Ranking nanobody mutants against a cyclophilin-like domain

The target is a cyclophilin-like domain-containing protein from Micrococcales, and the chain used here may be just one domain of it. Its site is a patch of strands and loops bearing aromatic, aliphatic, polar and acidic side chains.

Target sequence: MAPSPSTTPDSTATTPGTAVIVTIGSTTLRGQLWDNVAARDLATRLPLTATFRDYNAIEKTTHLELALTMEGMPVGDDPSPGEIGWYAPTSDLVLYYGDVGYWNGIARLGSFDSAGIELLAAGLRDVSVTIAPADG

Starting binder, a nanobody of 120 residues: QGQLVESGGGLVQPGGSLRLSCADAGDISDYFLMAWYRQAPGKERELVARINRGGTTSYADFVKGRFTISRDNAKSTLYLQMNSLKPEDTAMYYCARWLEYGSGSEPDYWGQGTRVTVSA

This is the structural model for those sequences.
């Protein structure tokens, strides 16, 4: 990966930001929220516990009533399995476990330990997920 | 106007095989998802199998390795290979697609269906 030649702190979609703990059902995993505008907004709302529903055997989603800020985020993105994302058109917080591809309206927010991919893919049932700051 | 046209249904004995085809006049390579659903008389339509743009597949639990979904982008055709057929697989089988990500959990277009009957 080619690093950006910058002498100032600069935000990119994947710059590390906030360490989190992601609990899927009874399993606790390490993760992170990256240092970008939408991910920082989500970080201010932690801890968050919600029921995530399956979407087409590719991802699990939950709706947030208060949309994340998207100012300064790319128009769209191409998330990978094991990532935390946001789909702005429907205000859904997303845990990706399948291959989605590039779509306008997707913001990539962070990631969780790859063990979570198989946990999320294990079934089409709703799961309880808690995302919390790693230090408290 | 994407038109999904299913074919390959018919009468088959238990333990037999069929291959269903779903042809689209358009280019299926860009569809977000394609799927096969089925509907037995008096029952709700249910998912059988899905395949995404990248070729990743998923199957309903009742399939248990007997069916394989695949696609041939050059021929703009989706397939369902059905092996070890059982009487309970008797249903109308529908091809379906989602054009775009985020359009909801229901397909945005359905074919007219092809009938599969499994009986002695």
């Amino acid at each position: 990966m080619a690093p950006s030649p910058s002498t100032t702190p600069d935000s990119t979609a994947t710059t590390p930001g906030t360490a989190v703990i992601v609990t899927i059902g009874s399993t606790t995993l390490r993760g992170q929220l990256w240092d970008n505008v939408a991910a920082r907004d989500l970080a201010t709302r932690l801890p968050l516990t919600a029921t995530f529903r399956d979407y087409n055997a590719i991802e699990k989603t939950t709706h947030l009533e208060l949309a994340l800020t998207m100012e300064g985020m790319p128009v769209g993105d191409d998330p990978s399995p094991g990532e935390i994302g946001w789909y702005a058109p429907t205000s859904d917080l997303v845990l990706y476990y399948g291959d989605v591809g590039y779509w306008n309206g997707i913001a990539r927010l962070g990631s969780f330990d790859s063990a979570g991919i198989e946990l999320l893919a294990a079934g089409l049932r709703d799961v309880s997920v808690t995302i919390a700051p790693a230090d408290g | 106007q994407g038109q999904l046209v299913e074919s390959g249904g018919g009468l088959v004995q238990p333990g037999g095989s069929l291959r269903l085809s779903c042809a689209d006049a358009g280019d299926i390579s860009d569809y977000f998802l394609m799927a096969w659903y089925r509907q037995a008389p008096g029952k709700e339509r249910e998912l059988v199998a899905r395949i995404n743009r990248g070729g990743t597949t998923s199957y309903a639990d009742f399939v248990k390795g007997r069916f394989t979904i695949s696609r041939d982008n050059a021929k703009s055709t989706l397939y369902l290979q059905m092996n070890s057929l059982k009487p309970e697989d008797t249903a109308m089988y529908y091809c379906a697609r989602w054009l775009e990500y985020g359009s909801g959990s229901e397909p945005d277009y359905w074919g007219q269906g092809t009938r599969v009957t499994v009986s002695a």

All structures and binding outcomes here are computed predictions, and none comes from an experiment. Residues are numbered sequentially along each chain, not by an antibody scheme. Every swap is made in the binder, and each mutant is built on and compared with the template, the best design so far.

1. Is the Y101H mutant a predicted improvement over the starting template? No, it is a step backward. The binder's Y101, in CDR3, nestles among target Y55, E59, Y87, V100, W103 and I106, hydrogen bonding to E59 and, through its backbone, to Y87. Histidine gives no reliable pose, so we can only infer that its smaller ring fills this pocket less well.

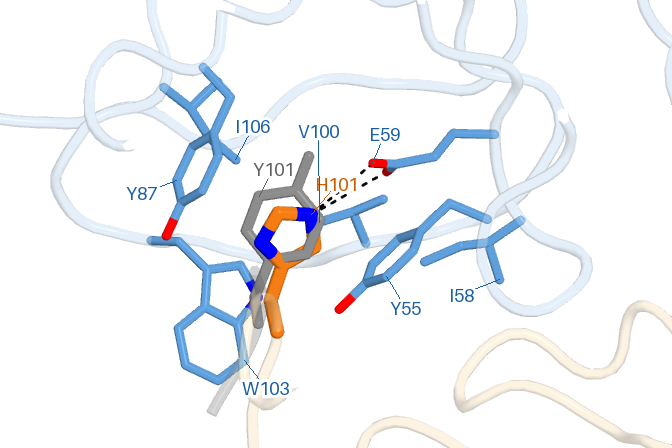
Y101H is shown with the old side chain in gray, the new one in orange and target residues, including Y55, E59 and W103, in blue. The close-ups each come from a single predicted structure, whose polar contacts are dashed; the text counts only contacts that most of the models share.

2. In the model, does G54R tighten or loosen the complex? It tightens it. Glycine at this CDR2 position makes no lasting contact, whereas arginine forms salt bridges with target D78 and D99, and binder N52 gains a hydrogen bond to the same D99. A long, positive side chain seems to suit this acidic patch. The mutant becomes the template.

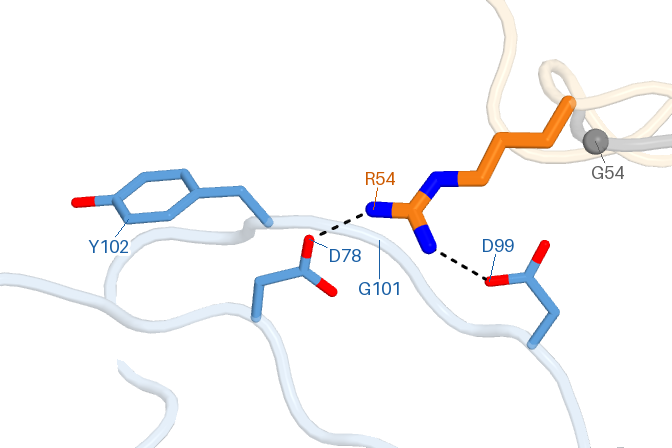
G54R is shown beside target D78, D99, G101 and Y102.

3. Should I prioritize Y101I when choosing which binders to make? No, predicted binding falls sharply. Isoleucine is hydrophobic, but it has neither tyrosine's flat ring to lay against the target's aromatic residues nor a hydroxyl for target E59. Either loss could matter, though the model cannot place this mutant with confidence.

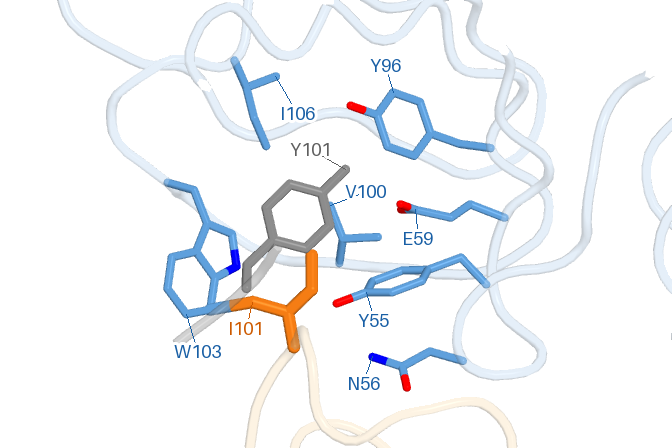
Y101I is shown among target Y55, E59, Y96 and W103.

4. Should I expect F32N to boost binding? No, expect a steep decline. In the template, F32 of CDR1 rests against target Y55, I58 and W103. No dependable pose emerges with asparagine, which is probably too small and polar to cover that hydrophobic surface.

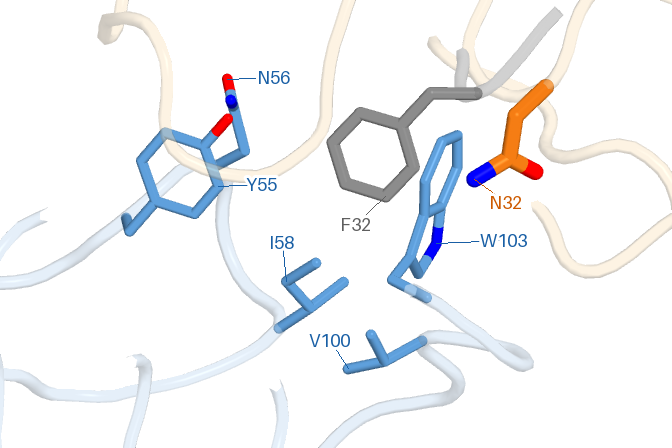
F32N is laid onto the template's pose, beside target Y55, I58 and W103.

5. Would Y101F count as an affinity-maturing swap? No, it severely erodes predicted affinity. Phenylalanine keeps the ring and removes only the hydroxyl, yet the binder's placement becomes uncertain. This suggests that the hydrogen bond to target E59 matters greatly, perhaps because an acid covered by a ring needs a polar partner.

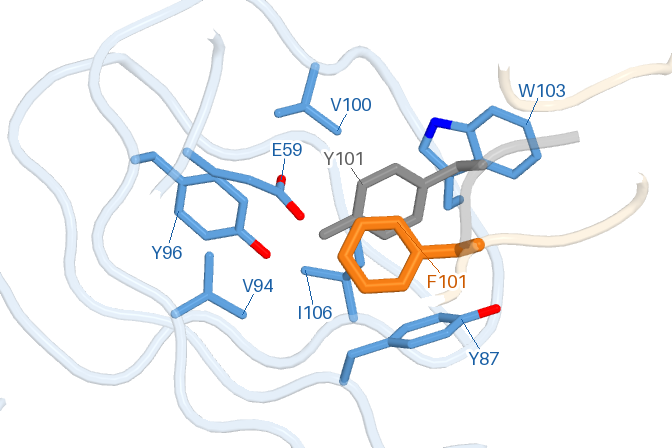
Y101F is shown among target E59, Y87, Y96 and W103.

6. Is the Y101K mutant expected to keep, gain or lose binding? It is likely to lose a great deal. Lysine could in principle pair with target E59, but no trustworthy pose supports that idea. A flexible, charged chain is presumably a poor substitute for a ring packed against target Y87, V100 and W103.

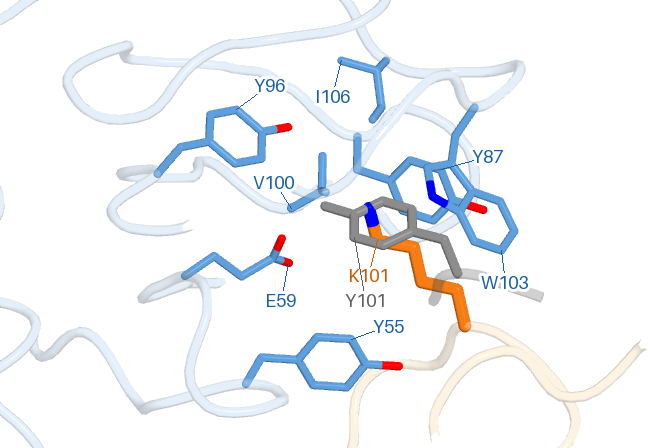
Y101K is shown among target Y55, E59, Y87 and W103.

7. Is the S105N mutant a predicted improvement over the template? Yes, a large one. Serine at this CDR3 position only grazes target Y55 and N56. Asparagine lies against target Y55 and hydrogen bonds to the backbone of D54 and N56, while the backbone bond from binder G104 shifts from target Y55 to N56. The longer amide apparently reaches partners that serine cannot. The template now carries G54R/S105N.

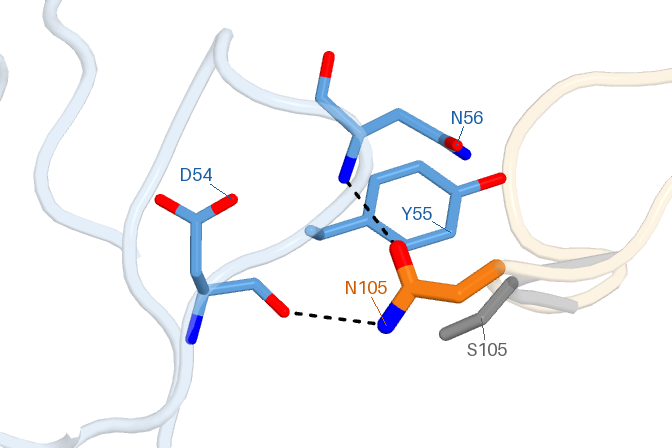
S105N is shown beside target D54, Y55 and N56.

8. In the model, does R54N tighten or loosen the complex? It loosens it. Asparagine still hydrogen bonds to target D99, but the salt bridges to D78 and D99 are gone. A short, neutral side chain appears unable to replace arginine's charge and reach.

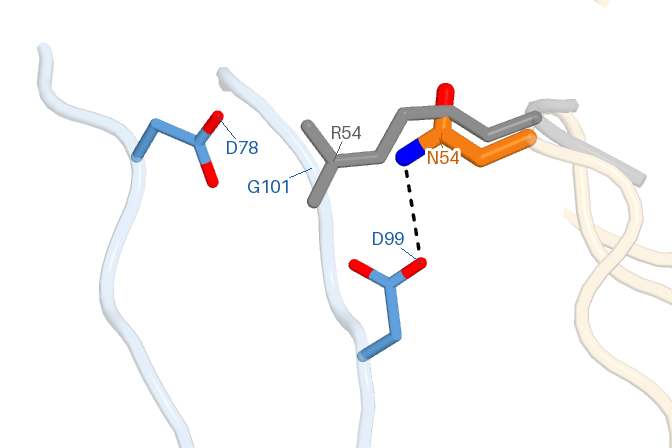
R54N is shown beside target D78, D99 and G101.

9. Should I put R54G high on the list of binders to make? No, predicted binding falls. Returning to glycine gives up the salt bridges with target D78 and D99 and puts no stable contact in their place. This mirrors mutant 2, and the template keeps its arginine.

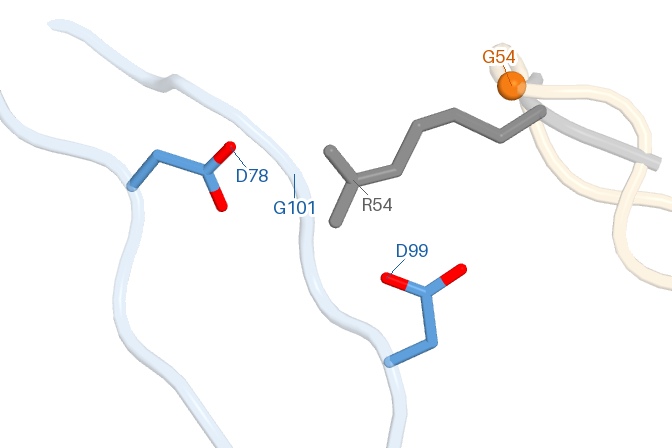
R54G is shown beside target D78, D99 and G101.

10. Should I expect D30N/N52S/R54G to boost binding? Yes, a boost is predicted. The salt bridges disappear again, but now binder G54 bonds backbone to backbone with target D99. Binder S52 keeps asparagine's bond to that backbone while dropping its other bond to D99. Binder T56 shifts onto target G98 and the D99 backbone, and binder F32 trades target I58 for V100. Binder position 30 only brushes target W103 before and after. CDR2 seems to settle differently against the target loop, perhaps helped by the smaller serine, but no single swap can take the credit. This mutant becomes the template.

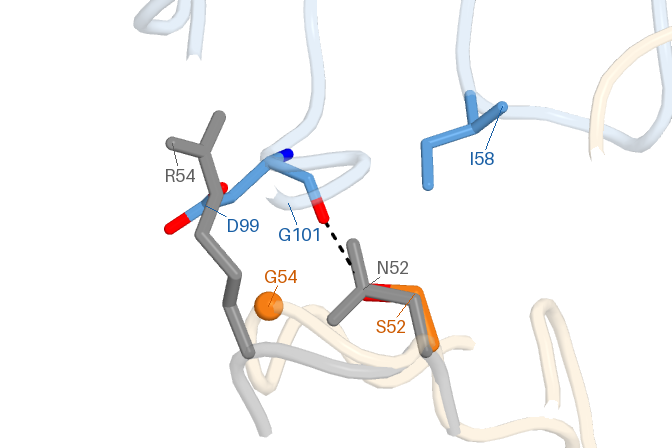
R54G and N52S are shown near target I58, D99 and G101, with the old binder laid onto the new pose.

11. Would L99V be considered affinity-maturing? No, predicted affinity stays flat. Leucine and valine alike make only glancing contact with target W103, so shortening this CDR3 side chain probably changes little at the interface. The template keeps leucine.

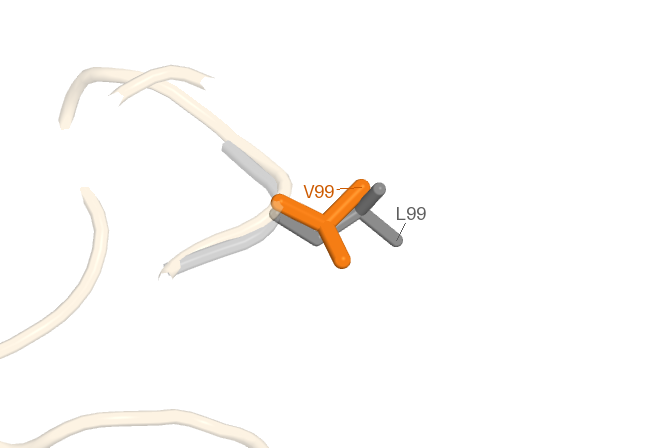
L99V is shown with no target residue close enough to draw.

12. Is the Y101G mutant expected to keep, gain or lose binding? It is likely to lose heavily. In this template the tyrosine hydrogen bonds to target Y96 as well as E59. Glycine removes the whole side chain, presumably leaving the pocket empty, and the model finds no convincing way to seat the binder.

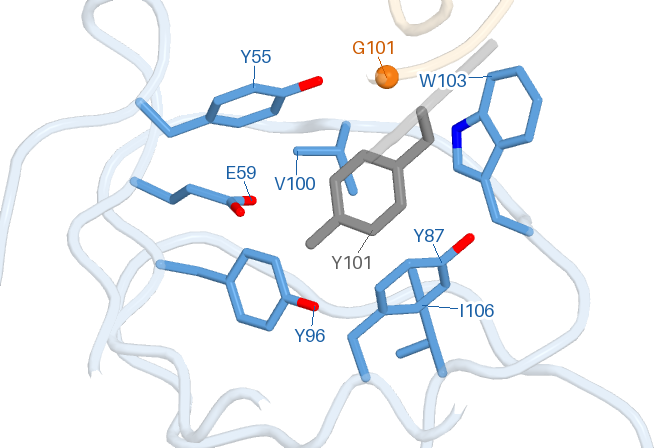
Y101G is laid onto the template's pose, among target E59, Y87, Y96 and W103.

13. Is the N30S mutant a predicted improvement over the template? No, it is on par. Either side chain at this CDR1 position scarcely reaches target W103, which suggests little is at stake here. The swap is not carried forward.

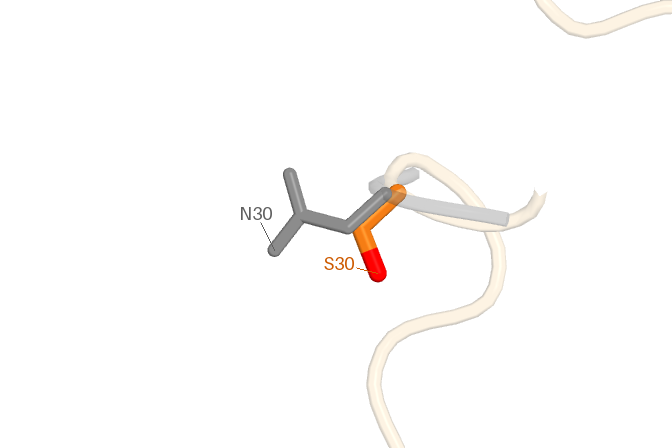
N30S is shown with no target residue near enough to appear.

14. Does G102M tighten or loosen the modelled complex? Neither, it holds about as well as before. Methionine in CDR3 keeps the backbone bond to target Y55 and adds packing against Y55, T61, Y87 and D92, while binder G104 gains a bond to target Y55. However, binder Y101 loses its packing against target Y55 and its bond to Y87, and binder N105 lets go of the target's N56 backbone. Gains and losses plausibly cancel, and the template keeps glycine.

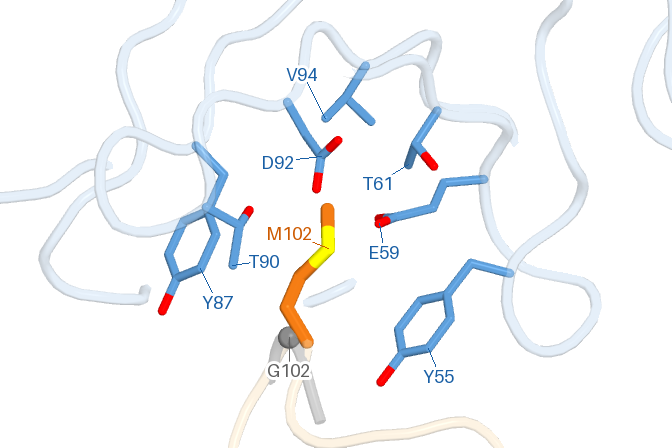
G102M is shown beside target Y55, T61, Y87 and D92.

15. Should I prioritize making G55Y/Y101H/S103E? No, predicted binding drops steeply. Binder H101 still bonds to target E59 and Y87, but lacks tyrosine's bond to Y96 and its packing against Y55 and I106. The binder's new Y55 finds no steady partner, and its E103 keeps serine's backbone bond to the target's Y55. Mutant 1 makes histidine a likely contributor, though the other swaps may add to the cost.

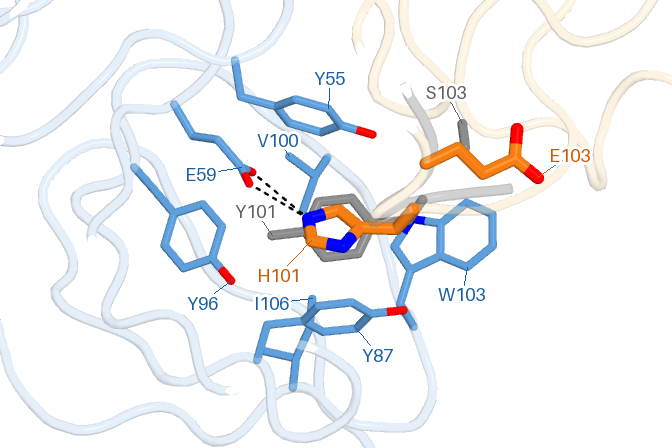
Y101H and S103E are shown with target Y55, E59, Y87 and Y96.

16. Should I expect a boost in binding from S52R? No, expect a large decline. Arginine keeps the bond to the target's D99 backbone and leans on I58 and D99, and CDR3 picks up some contacts. Yet binder G54 loses its bond to target D99, binder R50 its bond to the target's N56 backbone, and binder F32 its contact with target V100. The bulky side chain may be pushing CDR2 out of its close fit.

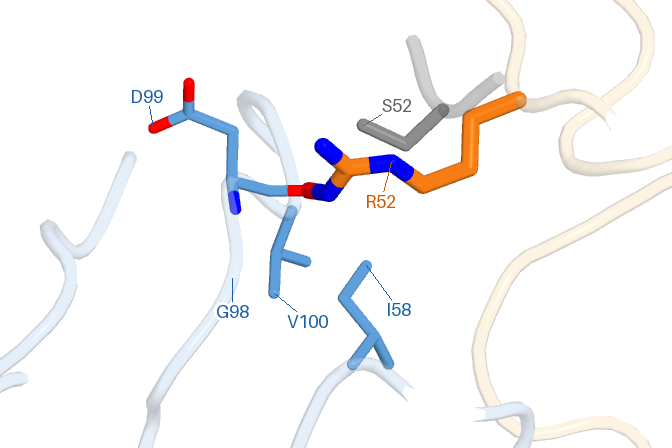
S52R is shown beside target I58, G98, D99 and V100.

17. Would N30S/E100G/N105D mature affinity? No, computed affinity stays about level. Binder positions 30 and 100 remain at the fringe of the interface. Aspartate at 105 exchanges the bond to the target's N56 backbone for a salt bridge with the target's R53. Backbone bonds rearrange along CDR3, and binder W98 comes away from target N56. The new charge pair may offset the losses, but it is not tested alone. The template is unchanged.

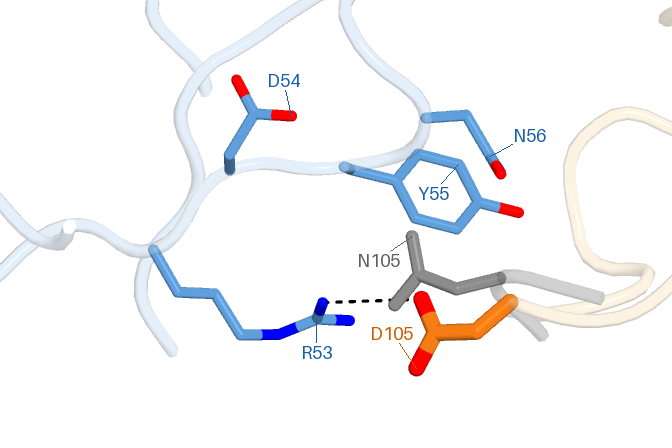
N105D is shown beside target R53, D54, Y55 and N56.

18. Is the R50N/R53V/T56E mutant expected to keep, gain or lose binding? A major loss is predicted. Binder N50 holds only the backbone of target N56, without arginine's further bonding and packing. Binder V53 gives up the bond to the target's Y102 backbone and the contact with W103. Binder E56 touches only target G98 and brings negative charge near D99. Backbone bonds from binder G54 and Y101 also vanish, and the cost cannot be divided among these CDR2 swaps.

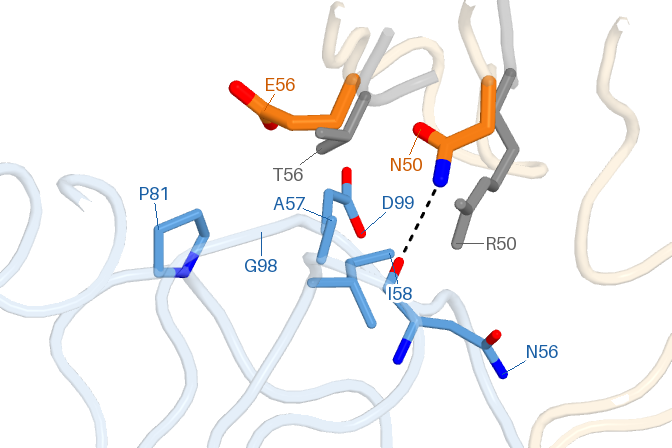
T56E and R50N are shown with target N56, I58, G98 and D99.

The best design overall is mutant 10, which differs from the start by D30N/N52S/S105N. It ranks far above the start, and its interface is predicted with confidence.

Final sequence: QGQLVESGGGLVQPGGSLRLSCADAGDISNYFLMAWYRQAPGKERELVARISRGGTTSYADFVKGRFTISRDNAKSTLYLQMNSLKPEDTAMYYCARWLEYGSGNEPDYWGQGTRVTVSA

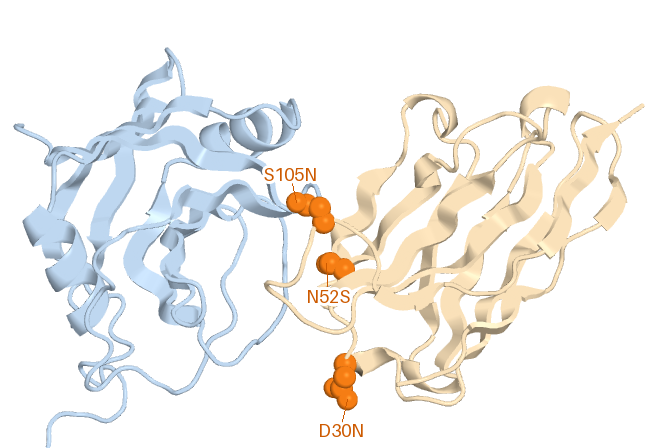
The whole final complex is shown with the target in pale blue, the binder in pale orange and the side chains that differ from the start as orange spheres.

Above all, the predictions favor tyrosine at binder position 101, with its ring in the pocket lined by target Y55, Y87, V100, W103 and I106 and its hydroxyl meeting E59 and Y96. They also favor a hydrophobic ring at binder position 32, against target Y55 and W103. At binder position 105 they prefer asparagine to serine for reaching the target's backbone, with aspartate tolerated in one combination.

In CDR2, the predictions favor small residues, S52 and G54, lying along the backbone of target D99, with binder R50, R53 and T56 retained as a group. When binder position 52 is asparagine, arginine at 54 is the preferred way tested to engage that acidic patch. The swaps tried at binder positions 30, 99 and 102 offer no gain of their own. What the predictions advise against is replacing the binder's Y101, even with phenylalanine, making position 32 small and polar, or crowding position 52.